# Shaping a minibinder around a tryptophan of an MmcQ-like protein

A tryptophan in a helix was the most distinctive residue of the site studied here, on an MmcQ-like protein from Pedobacter. A 75-residue minibinder was altered by successive swaps, and each mutant was compared with the working design, the best one so far. All structures and binding outcomes came from computational prediction, and none was measured.

Target sequence: MTPDSFRELALSFENVVETPNVNKNSFKVDEKIFITIDNVNMKAVFRLTPKEQQKFSDLDPSAIYPAQAGWGKQGWTIFELNFIEAETIEEVLKLSYCSAAPDELAAKYK

Starting binder: MEKLIKKLMELMEEIDDVDEYEETAVKELIKNGVSKKYARRIVEIMIVGYLFGGVTEEDLKNVRRVFEEFKKENQ

Predicted structure:
């Protein structure tokens, strides 16, 4: 998946706003960050539940692992995008959006 | 400015929920006279840095730049 394709997919969900950050792009819904992506290093941090984090990290722990400290323990997960199939990225993006979005919006994608 | 930055870093260690951290940190900056717009920009730099492994020296340079922009635009 290319950076442009990732950006287009993230923005395709209802009420998603992209906010610029100096070297990284963040995506929000309901004023909550659910993804931040570093397109230079091809890393993204996804808002997941701890259960989802465990599921995906078990697939490839070298490419999918918790963010640091308490934020990682709450479910924020780093994905090394160059080592992950597009279908997996698409699934995680939807789960991340749904974890941040109001229930009414999240229901549209379940 | 440096006292506020230190406080924002301390809050990262105390608060495990990113949404709670963001709200608390923005309120701290507003209480200290920073407009909501600039407060949100500063806090987002801090959050993003921490998510990717820690707030770097470059992140802090960017935070200070936003503070200076705020001060210039509010003279």
């Amino acid at each position: 998946m290319t950076p442009d394709s990732f950006r287009e997919l993230a923005l395709s969900f209802e009420n998603v706003v992209e906010t610029p950050n100096v070297n990284k792009n963040s995506f929000k819904v309901d004023e909550k960050i659910f993804i931040t992506i570093d397109n230079v290093n091809m890393k993204a941090v996804f808002r997941l539940t701890p259960k989802e984090q465990q599921k995906f990290s078990d697939l490839d722990p070298s490419a999918i692992y918790p963010a640091q400290a308490g934020w990682g323990k709450q479910g924020w997960t780093i994905f090394e995008l160059n080592f992950i199939e597009a279908e997996t990225i698409e699934e995680v993006l939807k789960l991340s959006y749904c974890s941040a979005a109001p229930d009414e919006l999240a229901a549209k994608y379940k | 400015m440096e006292k506020l930055i230190k406080k924002l870093m301390e809050l990262m260690e105390e608060i495990d929920d990113v949404d709670e951290y963001e709200e608390t940190a923005v309120k701290e900056l507003i209480k200290n006279g920073v407009s909501k717009k600039y407060a949100r920009r500063i806090v987002e730099i801090m959050i993003v840095g921490y998510l990717f492994g820690g707030v770097t020296e470059e992140d802090l340079k960017n935070v200070r730049r936003v503070f200076e922009e705020f001060k210039k635009e509010n003279q």

In the starting model, that tryptophan, Trp71, was surrounded by the binder's Val18, Tyr21, Ile47, Tyr50 and Leu51, and hydrogen-bonded to the backbone of binder Ile15. The binder's third helix also lay across the target's strands, contacting them through Glu44, Val48, Leu51 and Phe52.

## 1. M12L

The swap M12L, in the binder's first helix, left predicted binding essentially unchanged. Methionine had only grazed target Trp71, whereas leucine packed against it. Both side chains are hydrophobic, and the firmer contact brought no evident benefit, so Met12 stayed.

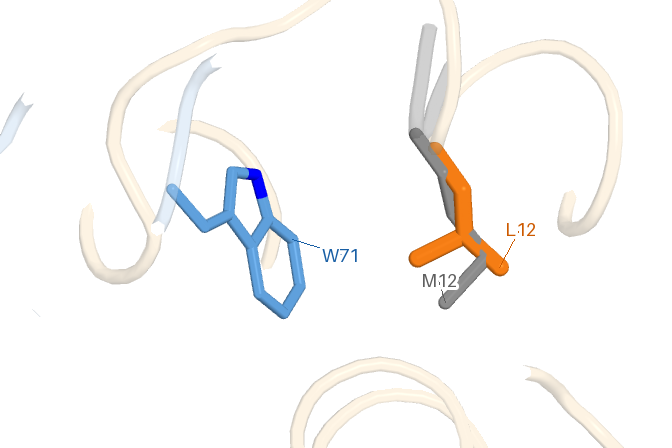
M12L beside target Trp71, with the old side chain in gray, the new one in orange and target residues in blue. Here and below, any dashes link polar atoms that lie close in one sampled model; only those that persist from model to model count as bonds in the text.

## 2. N62E

With N62E, in the fourth helix, predicted binding improved. Asparagine had scarcely reached Val22 in a target loop, but the longer glutamate packed on it, as did binder Glu58. Binder Glu44 also gained a hydrogen bond to target Asn21. Glutamate suits a helix better than asparagine and may have steadied this edge of the interface. The mutant became the working design.

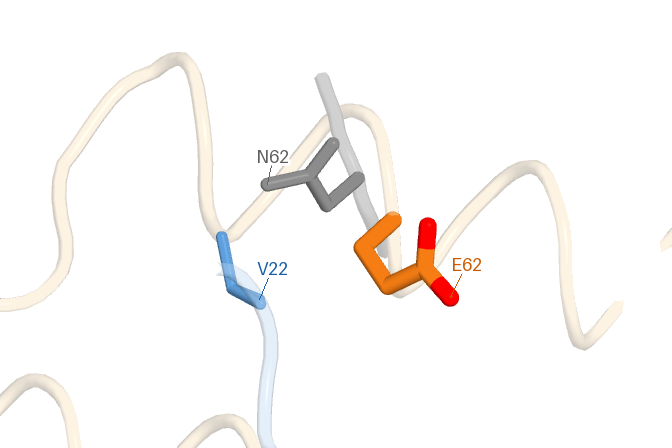
N62E and target Val22.

## 3. Y50L

Y50L, in the third helix, reduced predicted binding. Leucine still packed on target Gln68 and Trp71, but the backbone hydrogen bond from position 50 to Gln68 disappeared, as did the contact of binder Met12 with Trp71. The broad tyrosine ring probably helped hold the backbone in place, and it was retained.

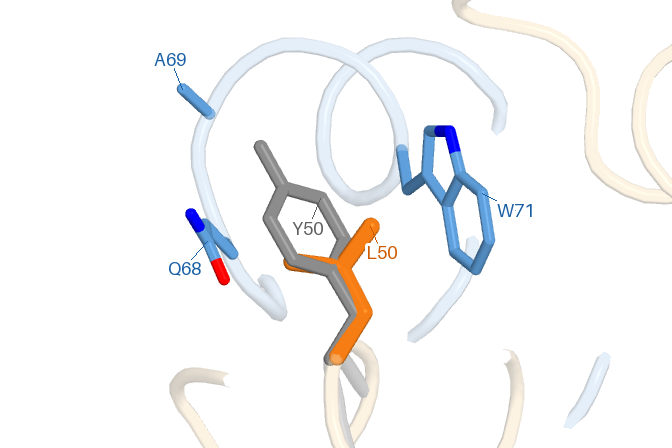
Y50L with target Gln68, Ala69 and Trp71.

## 4. V18T, D19N and Y21K

Together, the second-helix swaps V18T, D19N and Y21K reduced predicted binding sharply. Thr18 kept valine's contact with target Trp71 but lost Trp76, forming hydrogen bonds to Gln74 instead. Neutral Asn19 gave up aspartate's salt bridge to target Arg47 and its packing on Lys32, while Lys21, like the tyrosine, lay against Trp71.

Binder Met12 and Ile15 also lost their hold on Trp71, and Asp16 left target Gly70. A new salt bridge from binder Asp59 to target Lys24 evidently did not compensate. No single swap could be blamed, and all were discarded.

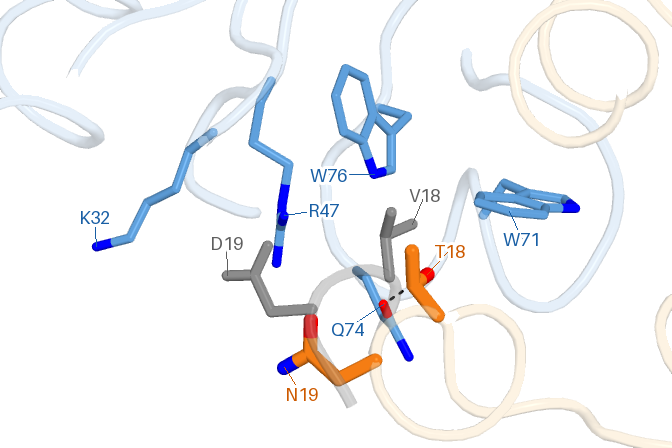
V18T and D19N with target Lys32, Arg47, Trp71, Gln74 and Trp76.

## 5. F52Q

Predicted binding was improved by F52Q, in the third helix. Phenylalanine had spread over target Lys24, Thr36, Ile37, Asp38, Lys43 and Val45. Glutamine kept the packing on Lys24 and Thr36, hydrogen-bonded to the backbones of Thr36 and Lys43, and bonded to Lys43 through its own backbone as well. This largely polar patch seemed to suit an amide, which can pair with strand backbone groups that a phenyl ring merely covers.

Nearby, binder Glu44 shifted from target Asn21 to Thr19 and Ser26, Val48 also left Asn21, and Ile47 reached target Ile33. The swap was carried forward.

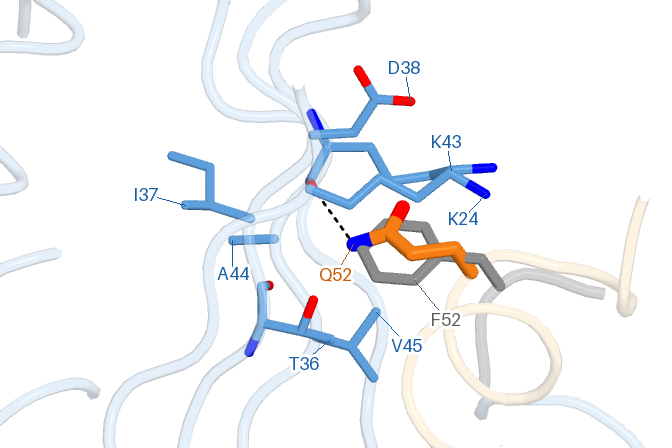
F52Q among target Lys24, Thr36, Ile37, Asp38, Lys43, Ala44 and Val45.

## 6. L51A

L51A caused a large reduction in predicted binding. From the third helix, leucine had reached target Thr36, Val45, Trp71 and Trp76, whereas alanine touched only Trp71. Binder Met12 also left Trp71, and Gln52 traded packing on target Lys24 for a hydrogen bond to Thr36. The short side chain probably left a hydrophobic hollow unfilled, and leucine was kept.

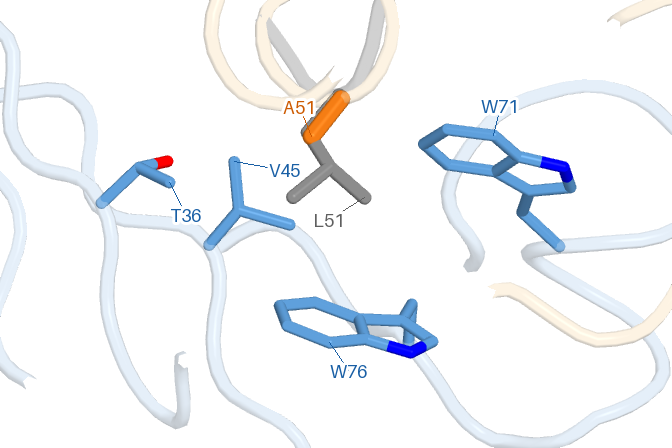
L51A with target Thr36, Val45, Trp71 and Trp76.

## 7. E44N

After E44N, in the third helix, predicted binding was about the same. Asparagine preserved the hydrogen bond to target Ser26 and the packing on Thr19, but lost the hydrogen bond to Thr19, the contact with Ile33 and the salt bridge to Lys28. Binder Glu22 now paired with Lys28, which may have offset the loss. The working design retained Glu44.

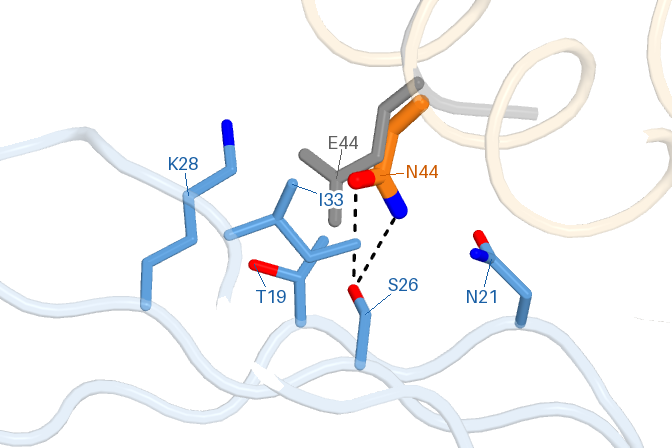
E44N with target Thr19, Asn21, Ser26, Lys28 and Ile33.

## 8. V18I

Predicted binding was reduced by V18I, in the second helix. Isoleucine packed on target Trp71 and Trp76 as valine had, but binder Met12 lost contact with Trp71. The extra carbon may have crowded a snug site, although the contacts did not establish this. Valine remained.

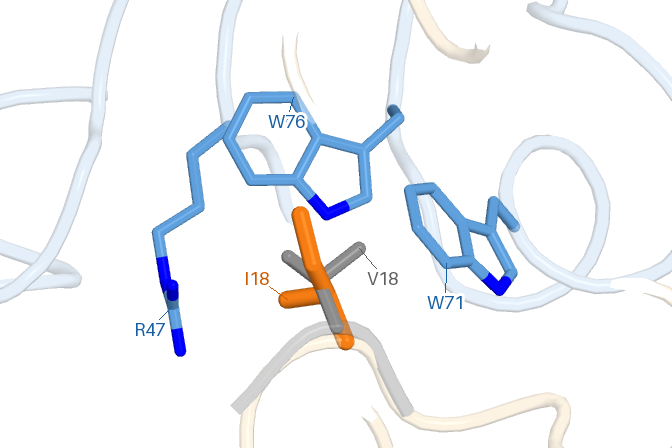
V18I with target Arg47, Trp71 and Trp76.

## 9. I15M, V48E and L51W

The mutant combining I15M, V48E and L51W showed greatly reduced predicted binding. Met15, in a binder loop, preserved the backbone hydrogen bond to target Trp71. Glu48 kept valine's packing on target Lys24 and Thr36 and added hydrogen bonds to Asn21 and Ser26, while Trp51 added target Ile33 to leucine's partners.

Binder Glu22 paired with target Lys28, but Glu44 lost Ser26 and Ile33, and Met12 lost Trp71. The larger side chains may thus have displaced their neighbors. Their individual effects were not separated, and none was adopted.

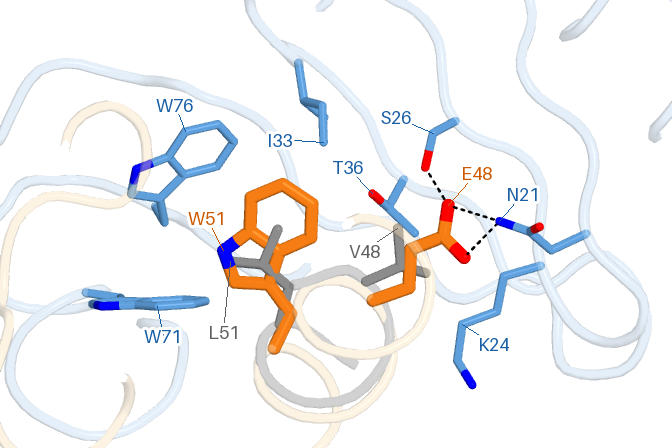
L51W and V48E with target Asn21, Lys24, Ser26, Ile33, Thr36, Trp71 and Trp76.

## 10. I47V

I47V, in the third helix, made no clear difference to predicted binding. The shorter valine stayed on target Trp71 but no longer reached Ile33, suggesting that the latter contact was dispensable. The working design kept Ile47.

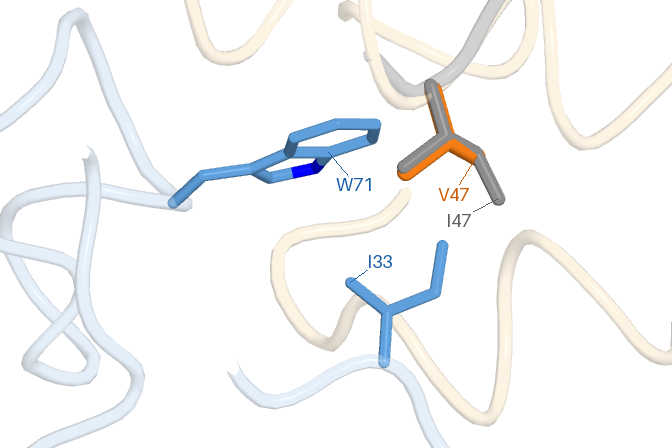
I47V with target Ile33 and Trp71.

## 11. V48N

One residue further along, V48N reduced predicted binding. Asparagine touched target Lys24 and Thr36 just as valine had, and binder Glu22 gained a salt bridge to target Lys28, so the contacts alone did not explain the decline. Covering an amide without giving it a hydrogen-bond partner may have been costly. The swap was dropped.

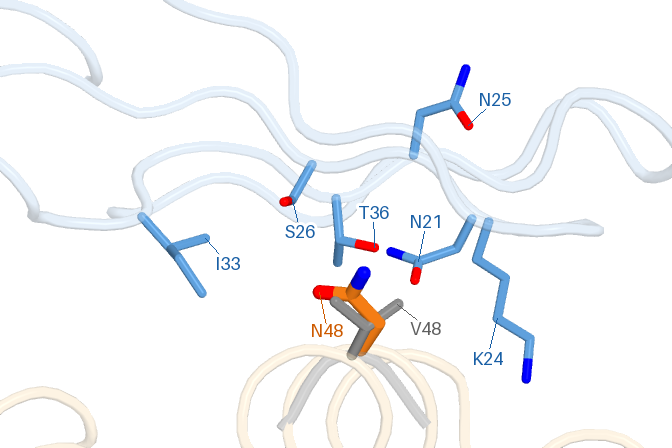
V48N with target Asn21, Lys24, Asn25, Ser26, Ile33 and Thr36.

## 12. E44K

The charge reversal E44K reduced predicted binding. Lysine packed on target Thr19 but lost glutamate's hydrogen bonds, its contact with Ile33 and its salt bridge to Lys28. Binder Leu51 and Gln52 also stopped packing on target Thr36, where the hydrogen bond from Gln52 moved off the backbone. Since neutral asparagine had been tolerated, the likely problems were a positive charge near Lys28 and the missing bond to Ser26. Glu44 stayed.

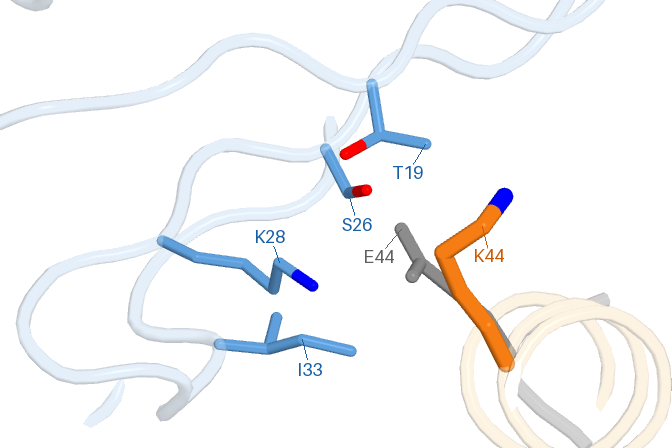
E44K with target Thr19, Ser26, Lys28 and Ile33.

## 13. Q52W

Predicted binding was reduced when Q52W was introduced. Tryptophan covered much the same broad patch as the original phenylalanine and hydrogen-bonded to target Thr36, but lacked glutamine's bonds to the target backbone. Binder Tyr50 gained target Ala69, while Asp16 left Gly70 and Glu44 lost its packing on Thr19 and its bond to Ser26. Wider coverage appeared to be a poor substitute for well-placed hydrogen bonds, and glutamine was retained.

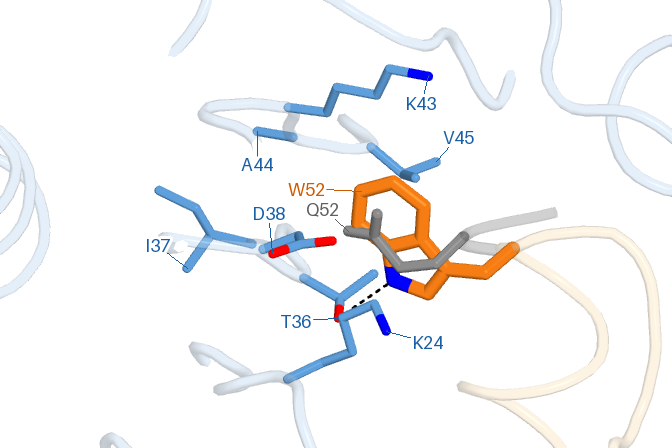
Q52W among target Lys24, Thr36, Ile37, Asp38, Lys43, Ala44 and Val45.

## 14. L51K

For L51K, predicted binding was severely reduced. The complex could not be modelled with confidence, so no contacts could be assigned to the lysine. In leucine's position, its charge would presumably have been buried among target Val45, Trp71 and Trp76 without an acidic partner. The swap was rejected.

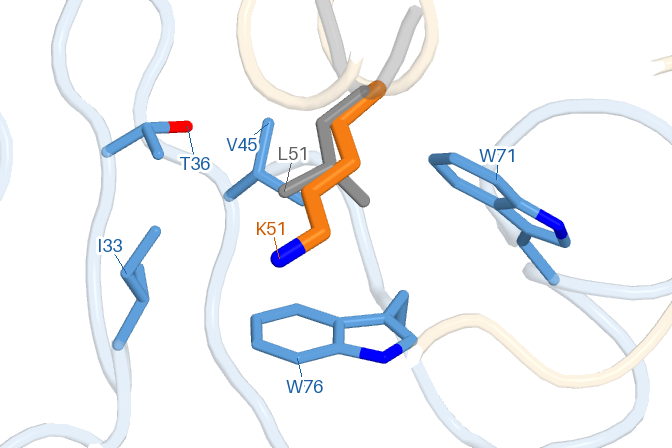
L51K with target Ile33, Thr36, Val45, Trp71 and Trp76.

## 15. Q52V

Q52V reduced predicted binding. Valine packed on target Lys24 and Val45 but made none of glutamine's hydrogen bonds, and binder Leu51 lost contact with target Thr36. A small nonpolar residue had now fallen short like the aromatic ones, which pointed to the amide as glutamine's advantage. Gln52 was kept.

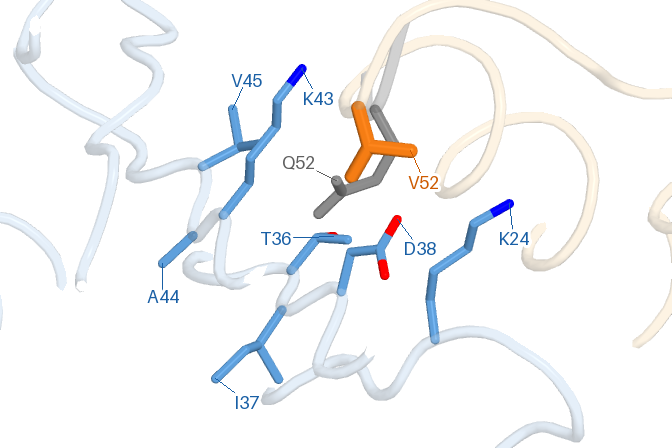
Q52V among target Lys24, Thr36, Ile37, Asp38, Lys43, Ala44 and Val45.

## 16. D19E, V48T and Q52F

Combining D19E, V48T and Q52F led to reduced predicted binding. Glu19 preserved aspartate's contacts with target Lys32 and Arg47, and Thr48 stayed on target Thr36 but exchanged Lys24 for Asn21. Phe52 regained its broad packing at the expense of glutamine's hydrogen bonds. Binder Glu44 moved from target Ser26 to Asn21, Ile47 left Ile33, and Leu51 left Thr36.

Reversing the earlier F52Q swap plausibly contributed, although the other swaps could have as well. The working design was unaltered.

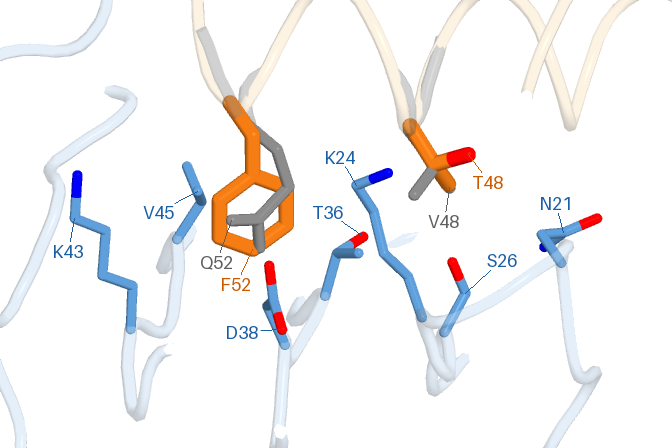
Q52F and V48T with target Asn21, Lys24, Ser26, Thr36, Asp38, Lys43 and Val45.

## 17. M1P, E44N and D59E

With M1P, E44N and D59E together, predicted binding improved. Neither residue at position 1 touched the target steadily. Of glutamate's contacts, Asn44 kept only the hydrogen bond to target Ser26, and binder Glu22 again took over Lys28. In the fourth helix, Glu59 kept aspartate's salt bridge to target Lys24 and also packed against it. Binder Ile45 reached target Asn21, while Leu51 and Gln52 stopped packing on Thr36, and the hydrogen bond from Gln52 moved off that residue's backbone.

E44N alone had been neutral, so the gain presumably involved the other swaps or the combination. All were carried forward.

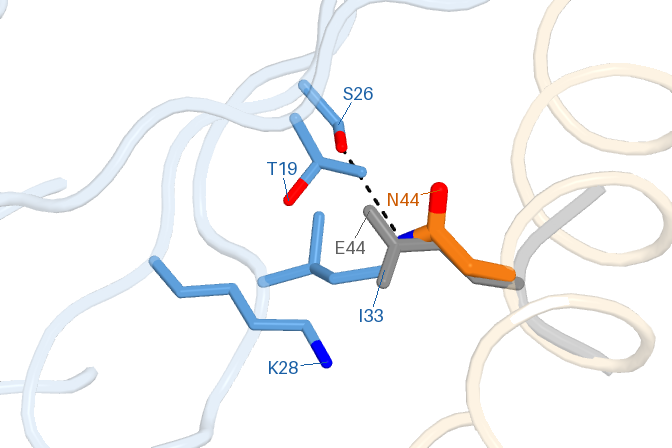
E44N with target Thr19, Ser26, Lys28 and Ile33.

## The resulting design

The best design overall carried M1P, E44N, F52Q, D59E and N62E. Its predicted binding was greatly improved over that of the starting binder, and its interface was modelled with confidence.

Final binder: PEKLIKKLMELMEEIDDVDEYEETAVKELIKNGVSKKYARRIVNIMIVGYLQGGVTEEELKEVRRVFEEFKKENQ

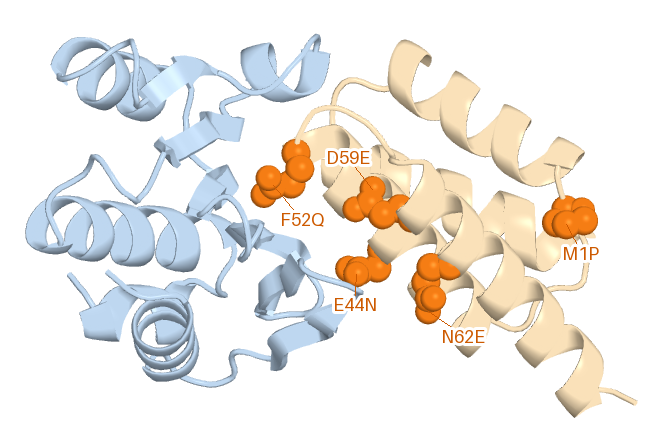
The final complex, with the target in pale blue, the binder in pale orange and side chains that differ from the start as orange spheres.

## What this target wanted from a binder

The predictions favored a close-fitting hydrophobic surround for target Trp71 and Trp76. Binder Leu51 was central, with alanine and lysine both highly damaging. Valine was preferred to isoleucine at binder position 18, and tyrosine to leucine at 50, whereas position 12 accepted methionine or leucine and position 47 isoleucine or valine.

Across the target's strands, the predictions favored glutamine at binder position 52, hydrogen-bonding around target Thr36 and Lys43, and nonpolar valine at 48. Position 44 suited glutamate or asparagine, either of which could bond to target Ser26. Glutamate was preferred at 62, although it was not among the final design's steady contacts. Binder Asp19, Glu22 and Glu59 paired with target Arg47, Lys28 and Lys24, respectively, but their separate contributions were not tested.

The predictions argued against shrinking or charging binder position 51, placing lysine at 44 or asparagine at 48, and using aromatic residues or valine at 52. They also discouraged making positions 18 and 21 more polar while removing the charge at 19. Across these mutants, a side chain's fit to the local chemistry appeared to matter more than how much of the target it touched.